The target was a DUF3164 domain-containing protein from Flavobacteriales, possibly a single domain of it: MNNLEQLLQKPISELSSAELEQVMTHKREQERQKEAKERADYEDEKEVFINDLAGAFREQAEKLKAIKSMAIGKGMELNRRIYEINGKEMKEGQKTFTIKNKKDNVKVVIDTQERFEFTEEAQVHISAIKDIFKEKFEQRNKGFYSLLDSILMRNSNGDYDAKLLTKARLQVRKIGDEALITEFDKLQDCMRVVGSSTYLRVYERDENKKWRDISLNFSSI

The starting design was a minibinder of 64 residues: MKKLRLYIELDEDEDYTYEYELIGDDSEDDEQDIRIIAAFIAAKISTENEDEFEDGKLEVEYEL

Here is the predicted structure of the unmutated complex.
Amino acid sequence: MNNLEQLLQKPISELSSAELEQVMTHKREQERQKEAKERADYEDEKEVFINDLAGAFREQAEKLKAIKSMAIGKGMELNRRIYEINGKEMKEGQKTFTIKNKKDNVKVVIDTQERFEFTEEAQVHISAIKDIFKEKFEQRNKGFYSLLDSILMRNSNGDYDAKLLTKARLQVRKIGDEALITEFDKLQDCMRVVGSSTYLRVYERDENKKWRDISLNFSSI
Amino acid sequence: MKKLRLYIELDEDEDYTYEYELIGDDSEDDEQDIRIIAAFIAAKISTENEDEFEDGKLEVEYEL
């Protein structure tokens, strides 16, 4: 039996100053070892949780990827076939199509969108368009000037809304305002195609017959 | 007081059409400016507010 074990069996009142210090040093070491084990156990549990959760996420992501790939492929095949049944070919540049079930309570939308980025020169033409809006509308109706100005705002990614600006350009050309046509045409020349994405959306009718998307966003679950 | 009323229709090919009318007194505004306002509002709504359409149709009003 070592000396420390004997000291731990004595009441504190029977210990010398030196013996008490030896016992307290041992208890501090025990407490330190306990904390180290608790910390290690915490780290081990954290590691298992993180890795298991990541694995579950990867498994669901692969399932979603497979569903998307199958649905886009089959949907495009079905769209081509309905044109062929009617003795026709699909429209050139068709980017979006919709199919519905027999009950008209589920629809599938497949949408191919080009992604655009604007060159740095775009801000020159955006500024010119804003000046035209300011000259025409700011004094007459500040609310309308603000609304029109919002069309030209950068989105949350710091880029301009190419789809909105393309629609706006088409309307400007119909209206025939030469100053706006000039600037919107030059703005269009600042757009560069940087890729494309095909989107899949599935909707169902709610109790009020309104279309509601079947959301895969974790925040909506 | 004058109001701008817009009627917007969406089709399934992401195209849209719109009509507008000016409601109020007979005072003469610049018709081209009103056409510009209506055109841009319709483009914005058809791009950003698809969920507000009922059977592909939407009617909105703005005070001028």

The site was mostly helical. Target residues F133, F137, F144, L147, L148, I151 and I175 formed a hydrophobic surface, bordered by the polar K136, R140, K163, K167 and Q171. The binder laid its helix along this surface, presenting I36, I37, F40 and I41, while its strands and loops made further contacts.

All structures and outcomes were computed rather than measured, each effect coming from a comparison of predicted interfaces. Every mutant was made from and judged against the reference, meaning the best design up to that point.

## Mutant 1: I36D/I37L

I36D/I37L was evaluated for its effect on binding, and the prediction was strongly unfavorable. In the binder's helix, I36 had rested against target K136, F137, I175, D177 and L180, and I37 against target F137 and F144. The mutant could not be placed reliably. A carboxylate among hydrocarbon side chains and near target D177 was the likelier cause, although the swaps were not separated.

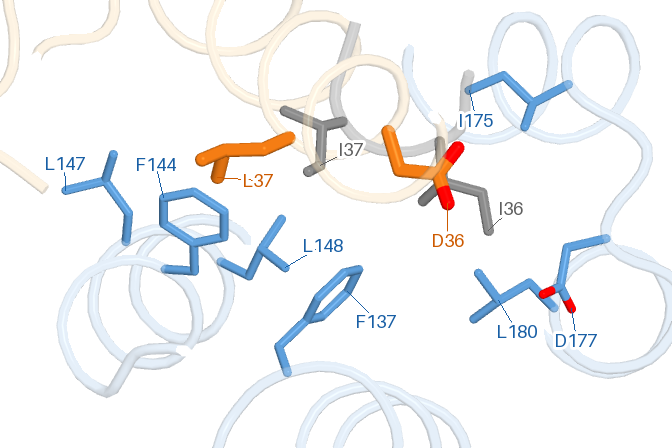
I36D/I37L with target F137, F144, I175 and D177, showing old side chains in gray, new ones in orange and target residues in blue. These views use one predicted model apiece and draw its polar contacts as dashes; a bond that most other predictions lack is treated as absent in the text.

## Mutant 2: D13N/Y16F/K44R

Benchmarked against the reference, D13N/Y16F/K44R ranked about equally for predicted binding and was not kept. Binder loop residue 13 only grazed target T96 in either form. On the second strand, F16 replaced a hydrogen bond to target Q171 with packing, and binder Y18 lost its hold on that glutamine. In the helix, R44 retained target I151 and exchanged L147 for L164.

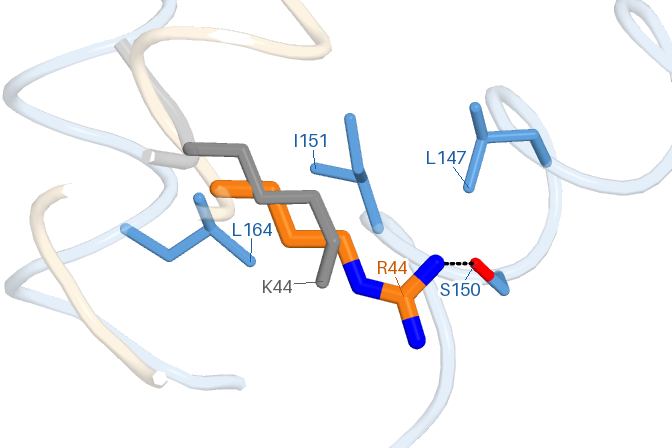
K44R with target L147, S150, I151 and L164.

## Mutant 3: F40W/S46Y/L64S

The binder bearing F40W/S46Y/L64S underperformed the reference in the prediction, and its position on the target became uncertain. F40 had occupied a hydrophobic pocket that included target F133, L148 and F184, S46 had hydrogen-bonded to target K167, and the terminal L64 had touched target F144. Tryptophan may have been too large for the pocket, but any of the swaps could have contributed.

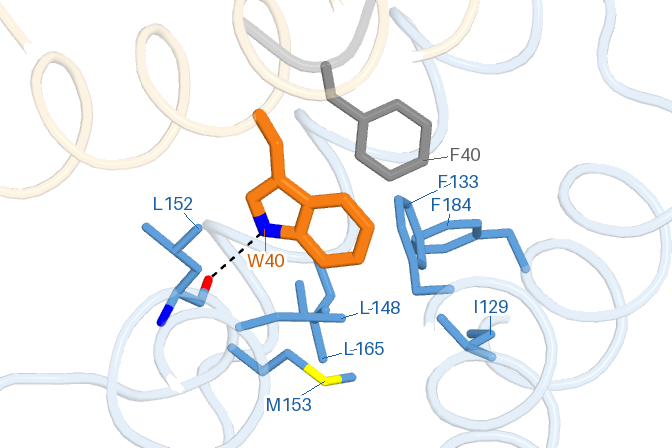
F40W among target residues including F133, L148 and F184.

## Mutant 4: D29L/F40L

Relative to the reference, D29L/F40L was predicted to bind better, and both swaps were carried forward. Loop residue D29 had lacked a steady partner, whereas L29 lay against target F137 and R140. The smaller L40 kept target F133, L148 and A168 while giving up the rest of the pocket. Binder L4 also reached target F144, and binder K44 hydrogen-bonded to target S150. Added nonpolar contact from the loop plausibly helped, although neither swap was tested alone.

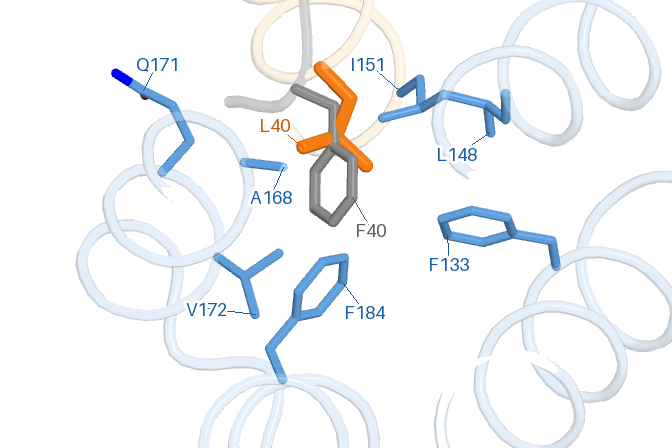
F40L with target F133, L148, I151, A168, V172 and F184.

## Mutant 5: Y16Q

Per the model, Y16Q probably lowered affinity sharply. The tyrosine on the binder's second strand had leaned on target K167 and hydrogen-bonded to target Q171; with glutamine, no dependable complex emerged. Glutamine can form hydrogen bonds but lacks a broad, flat face, which suggested that the ring mattered.

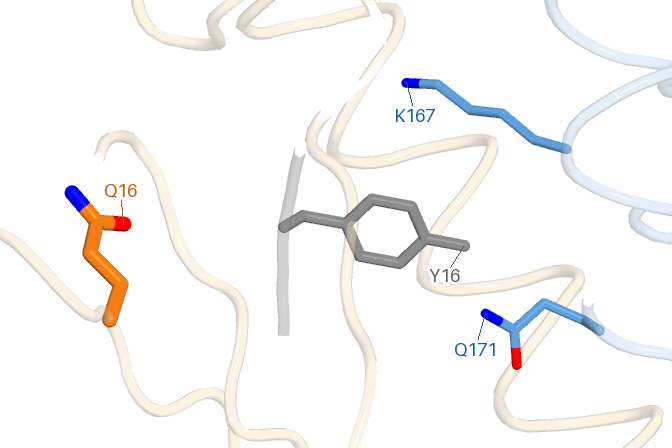
Y16Q laid onto the earlier design's pose, with target K167 and Q171.

## Mutant 6: E12I

The E12I mutant's computed affinity seemed far lower than that of the reference. There, loop residue E12 had formed a salt bridge with target K107 and rested on target W211. Isoleucine cannot pair with a lysine's charge, a possible reason for the loss, though the mutant's placement was too uncertain to reveal new contacts.

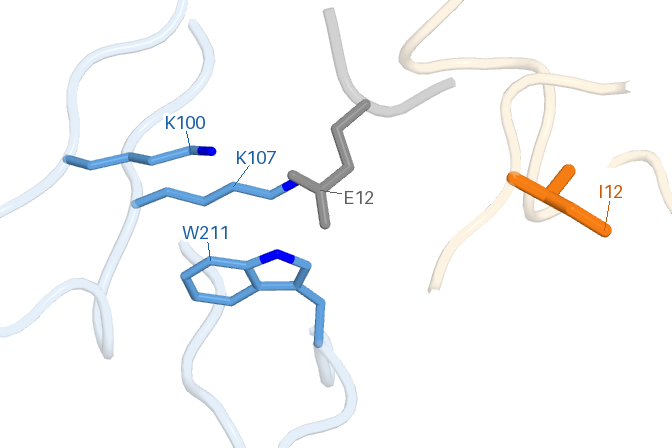
E12I laid onto the earlier design's pose, with target K100, K107 and W211.

## Mutant 7: Y16F

Y16F was evaluated alone, and the predicted effect on binding was favorable, making this mutant the reference. F16 packed against target K167 and Q171, even as binder positions 16 and 18 both lost their hydrogen bonds to Q171. Together with Y16Q, this implied that the ring was more useful than the hydroxyl. The same swap had brought no net gain in mutant 2, with other swaps and an earlier reference.

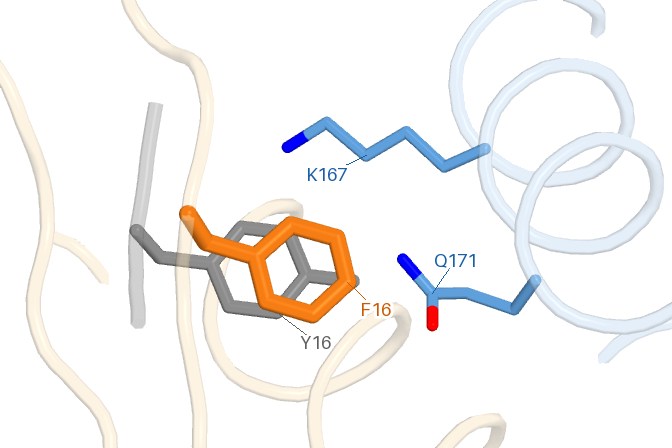
Y16F with target K167 and Q171.

## Mutant 8: Y18M

Set against the reference, Y18M ranked lower for predicted binding. Y18, also on the second strand, had only brushed target Q171, and methionine made no lasting contact. So small a change at the interface did not explain the result.

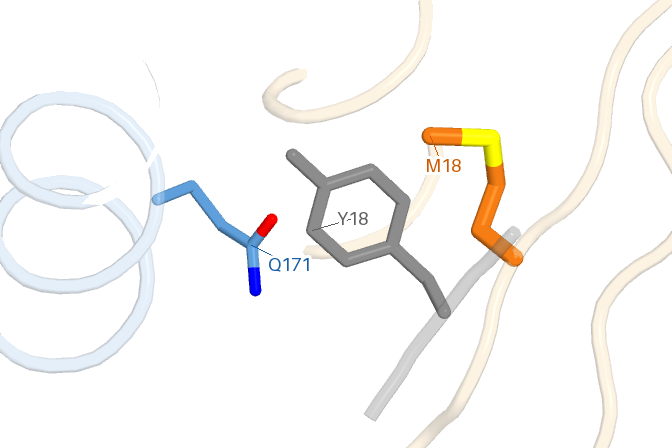
Y18M with target Q171.

## Mutant 9: L4Y/D33I/I37F

The binder carrying L4Y/D33I/I37F was predicted to underperform the reference. On the first strand, Y4 lost the leucine's contact with target F144. In the helix, I33 still touched target K136 and F137 but could not form the salt bridge to K136. F37 kept target F137 and F144 and extended to L147 and L148. That broader packing apparently failed to offset the losses, or was itself a poor fit.

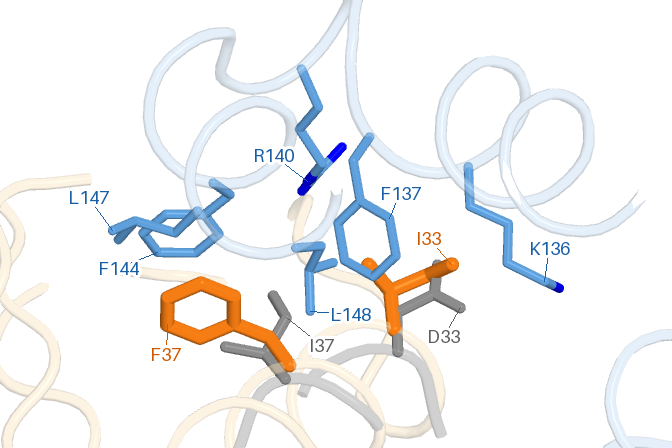
I37F and D33I with target K136, F137, F144, L147 and L148.

## Mutant 10: D26F

Relative to the reference, D26F was expected to bind better, and the swap was retained. The loop aspartate had made no steady contact, whereas phenylalanine met target F144, probably helping to shield that ring from water. Elsewhere, binder D15 gained packing against target K167 and binder Q32 against target D177. Binder Y62 left F144, and binder K44 lost its hydrogen bond to target S150.

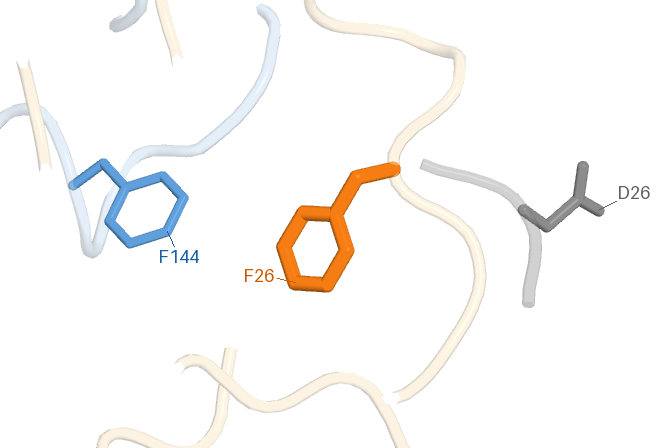
D26F with target F144, the old binder laid onto the new pose.

## Mutant 11: Q32D/T47S

According to the model, Q32D/T47S probably lowered affinity. Helix residue Q32 had contacted target I175 and D177, but aspartate scarcely reached I175. Farther along, S47 kept target L164 while losing the threonine's contact with target K163 and hydrogen bond to K167. Both side chains became smaller, and either loss of reach could have been responsible.

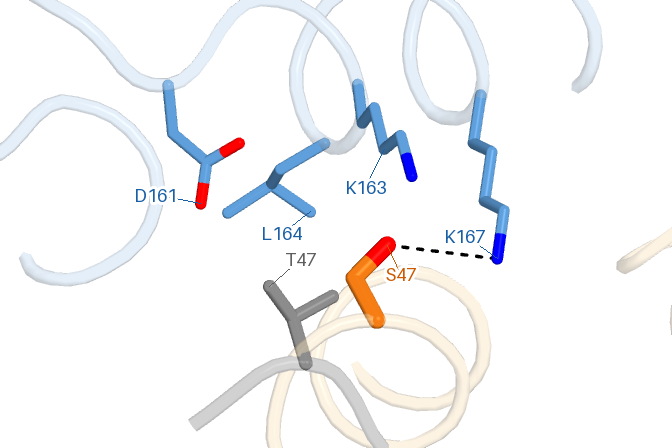
T47S with target D161, K163, L164 and K167.

## Mutant 12: Y18G/A39L/I41F

The modelled affinity of Y18G/A39L/I41F appeared far lower than that of the reference. In the helix, L39 added target I175 to its contact with Q171, and F41 stayed on target L147. G18 had no stable partner, and binder D15 lost its salt bridge to target K167. The contacts hardly explained so large a drop; glycine may have loosened the strand, or the larger helix residues may have fitted poorly.

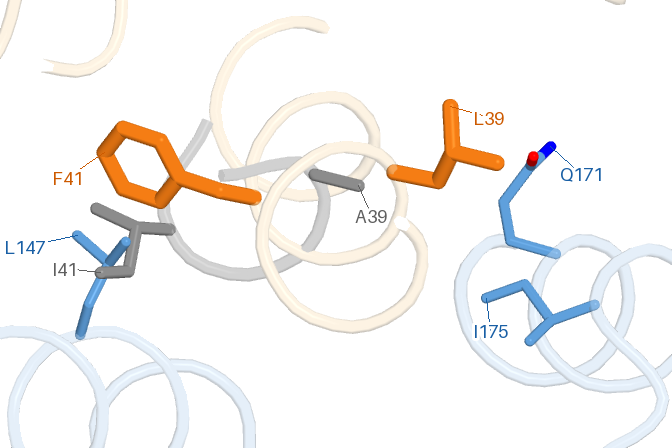
A39L and I41F with target L147, Q171 and I175.

## Mutant 13: I37K

I37K was assessed for its effect on binding, and the computed verdict was strongly unfavorable. Lysine kept target F144 but left F137, hydrogen-bonding instead to target N141 and the backbone of K142. The binder shifted, separating its D15 from target K167 and its L29 from target R140. The new hydrogen bonds apparently could not repay the cost of bringing a charge onto a hydrophobic surface.

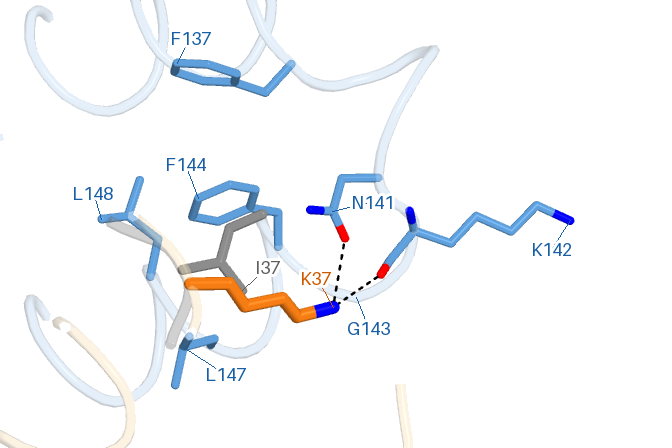
I37K with target F137, N141, K142 and F144.

## Mutant 14: T47I

Benchmarked against the reference, T47I ranked about equally for predicted binding and was set aside. Isoleucine preserved the contacts with target K163 and L164 and replaced the hydrogen bond to K167 with packing. Binder D15 and S46 also lost polar links to K167, while binder E14 gained one. The threonine hydroxyl thus seemed replaceable.

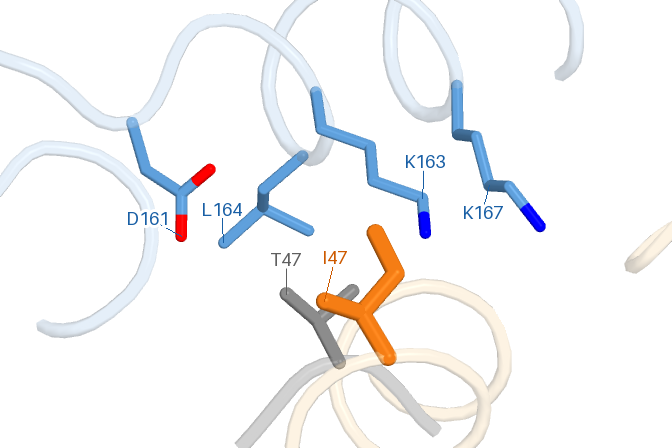
T47I with target D161, K163, L164 and K167.

## Mutant 15: L29I

The binder bearing L29I performed like the reference in the prediction, so leucine stayed. Both isomers lay against target F137, R140 and F144, suggesting that this loop position accepted a nonpolar side chain with either branching pattern.

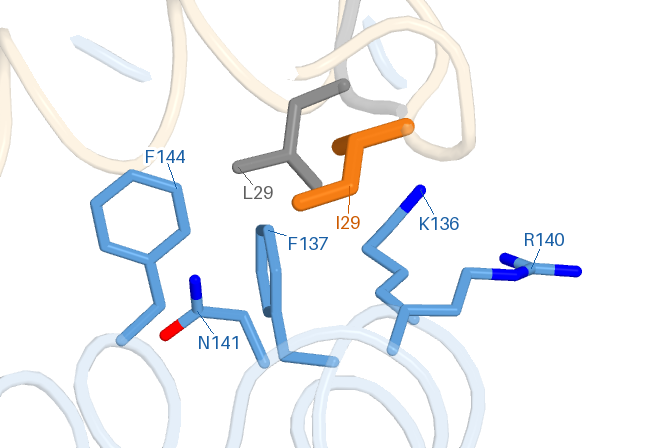
L29I with target F137, R140 and F144.

## Mutant 16: E28D/R35M

Relative to the reference, E28D/R35M was predicted to bind about the same and was not adopted. Loop residue 28 remained at the fringe of target R140. In the helix, methionine rested on target I175 as arginine had, so that contact probably depended on the side chain's nonpolar length rather than its charge.

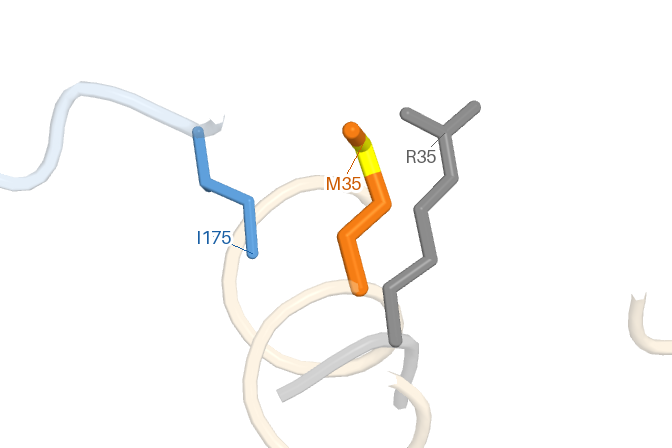
R35M with target I175.

## Mutant 17: D15E

Per the model, D15E probably did not alter affinity, and aspartate was kept. The longer loop side chain lost both packing and a salt bridge with target K167. Neighboring binder E14 gained a salt bridge to target K163, which may have compensated, although it also approached the like charge of target D111.

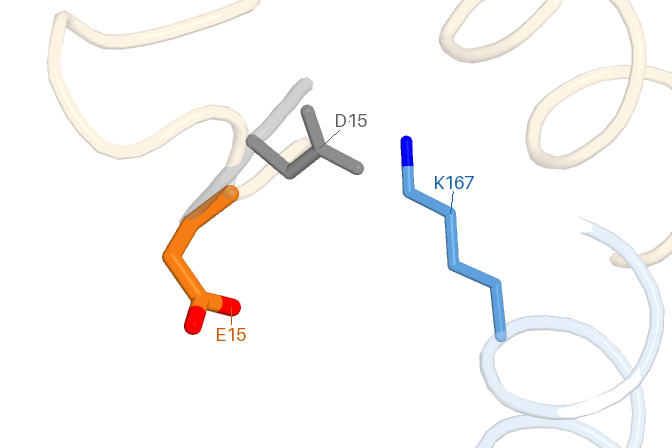
D15E with target K167.

## Mutant 18: Y18F/I37A/S46V

The predicted affinity of Y18F/I37A/S46V seemed higher than that of the reference, and all three swaps were kept. F18 skimmed target Q171 as tyrosine had. Despite its size, A37 retained target F137 and F144 and also touched L148, while V46 gave up a hydrogen bond to target K167. Binder E14 gained a salt bridge to target K174, and binder F16 lost contact with K167. Alanine may have let the helix settle closer, but no swap could be credited individually.

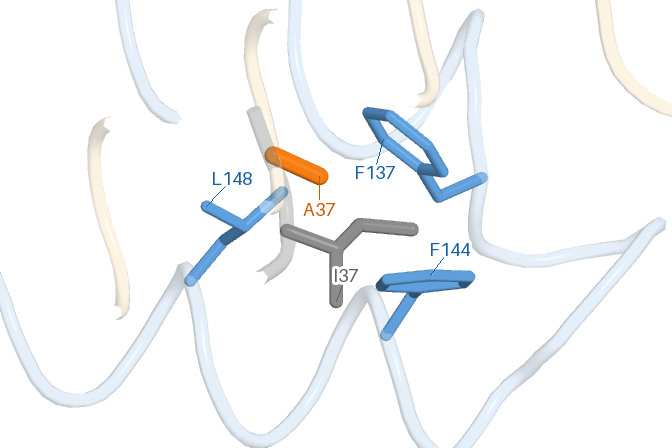
I37A with target F137, F144 and L148.

## The final design and the target's preferences

Mutant 18 was the best overall, with a confidently modelled interface and predicted binding far better than that of the start. It carried Y16F/Y18F/D26F/D29L/I37A/F40L/S46V.

Its sequence was: MKKLRLYIELDEDEDFTFEYELIGDFSELDEQDIRIAAALIAAKIVTENEDEFEDGKLEVEYEL

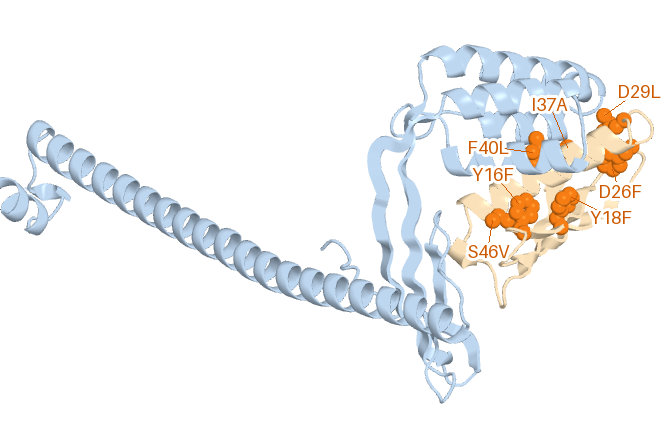
The final complex, with the target in pale blue, the binder in pale orange and side chains that differ from the start as orange spheres.

The predictions favored a binder helix with a nonpolar face of modest bulk. I36 met target I175 and L180, A37 met target F137, F144 and L148, L40 occupied the pocket around target F133, and I41 covered target F144 and L147. Mutants with a charge at 36 or 37 fared much worse. Those with a larger aromatic residue at 37, 40 or 41 also lost ground, though always alongside other swaps.

Around this core, the predictions favored hydrophobic loop residues over target F137 and F144, with phenylalanine at binder position 26 and leucine or isoleucine at 29. On the second strand they favored rings: phenylalanine at 16 against target Q171, and an aromatic residue at 18 despite its slight contact.

At the polar rim, the model supported keeping binder E12, although it had no steady partner in the final complex, and more tentatively D33 opposite target K136. Shrinking binder positions 32 and 47 together was unfavorable. By contrast, individual polar links to target K167 and Q171 could be given up without a predicted penalty when the surrounding packing was largely preserved.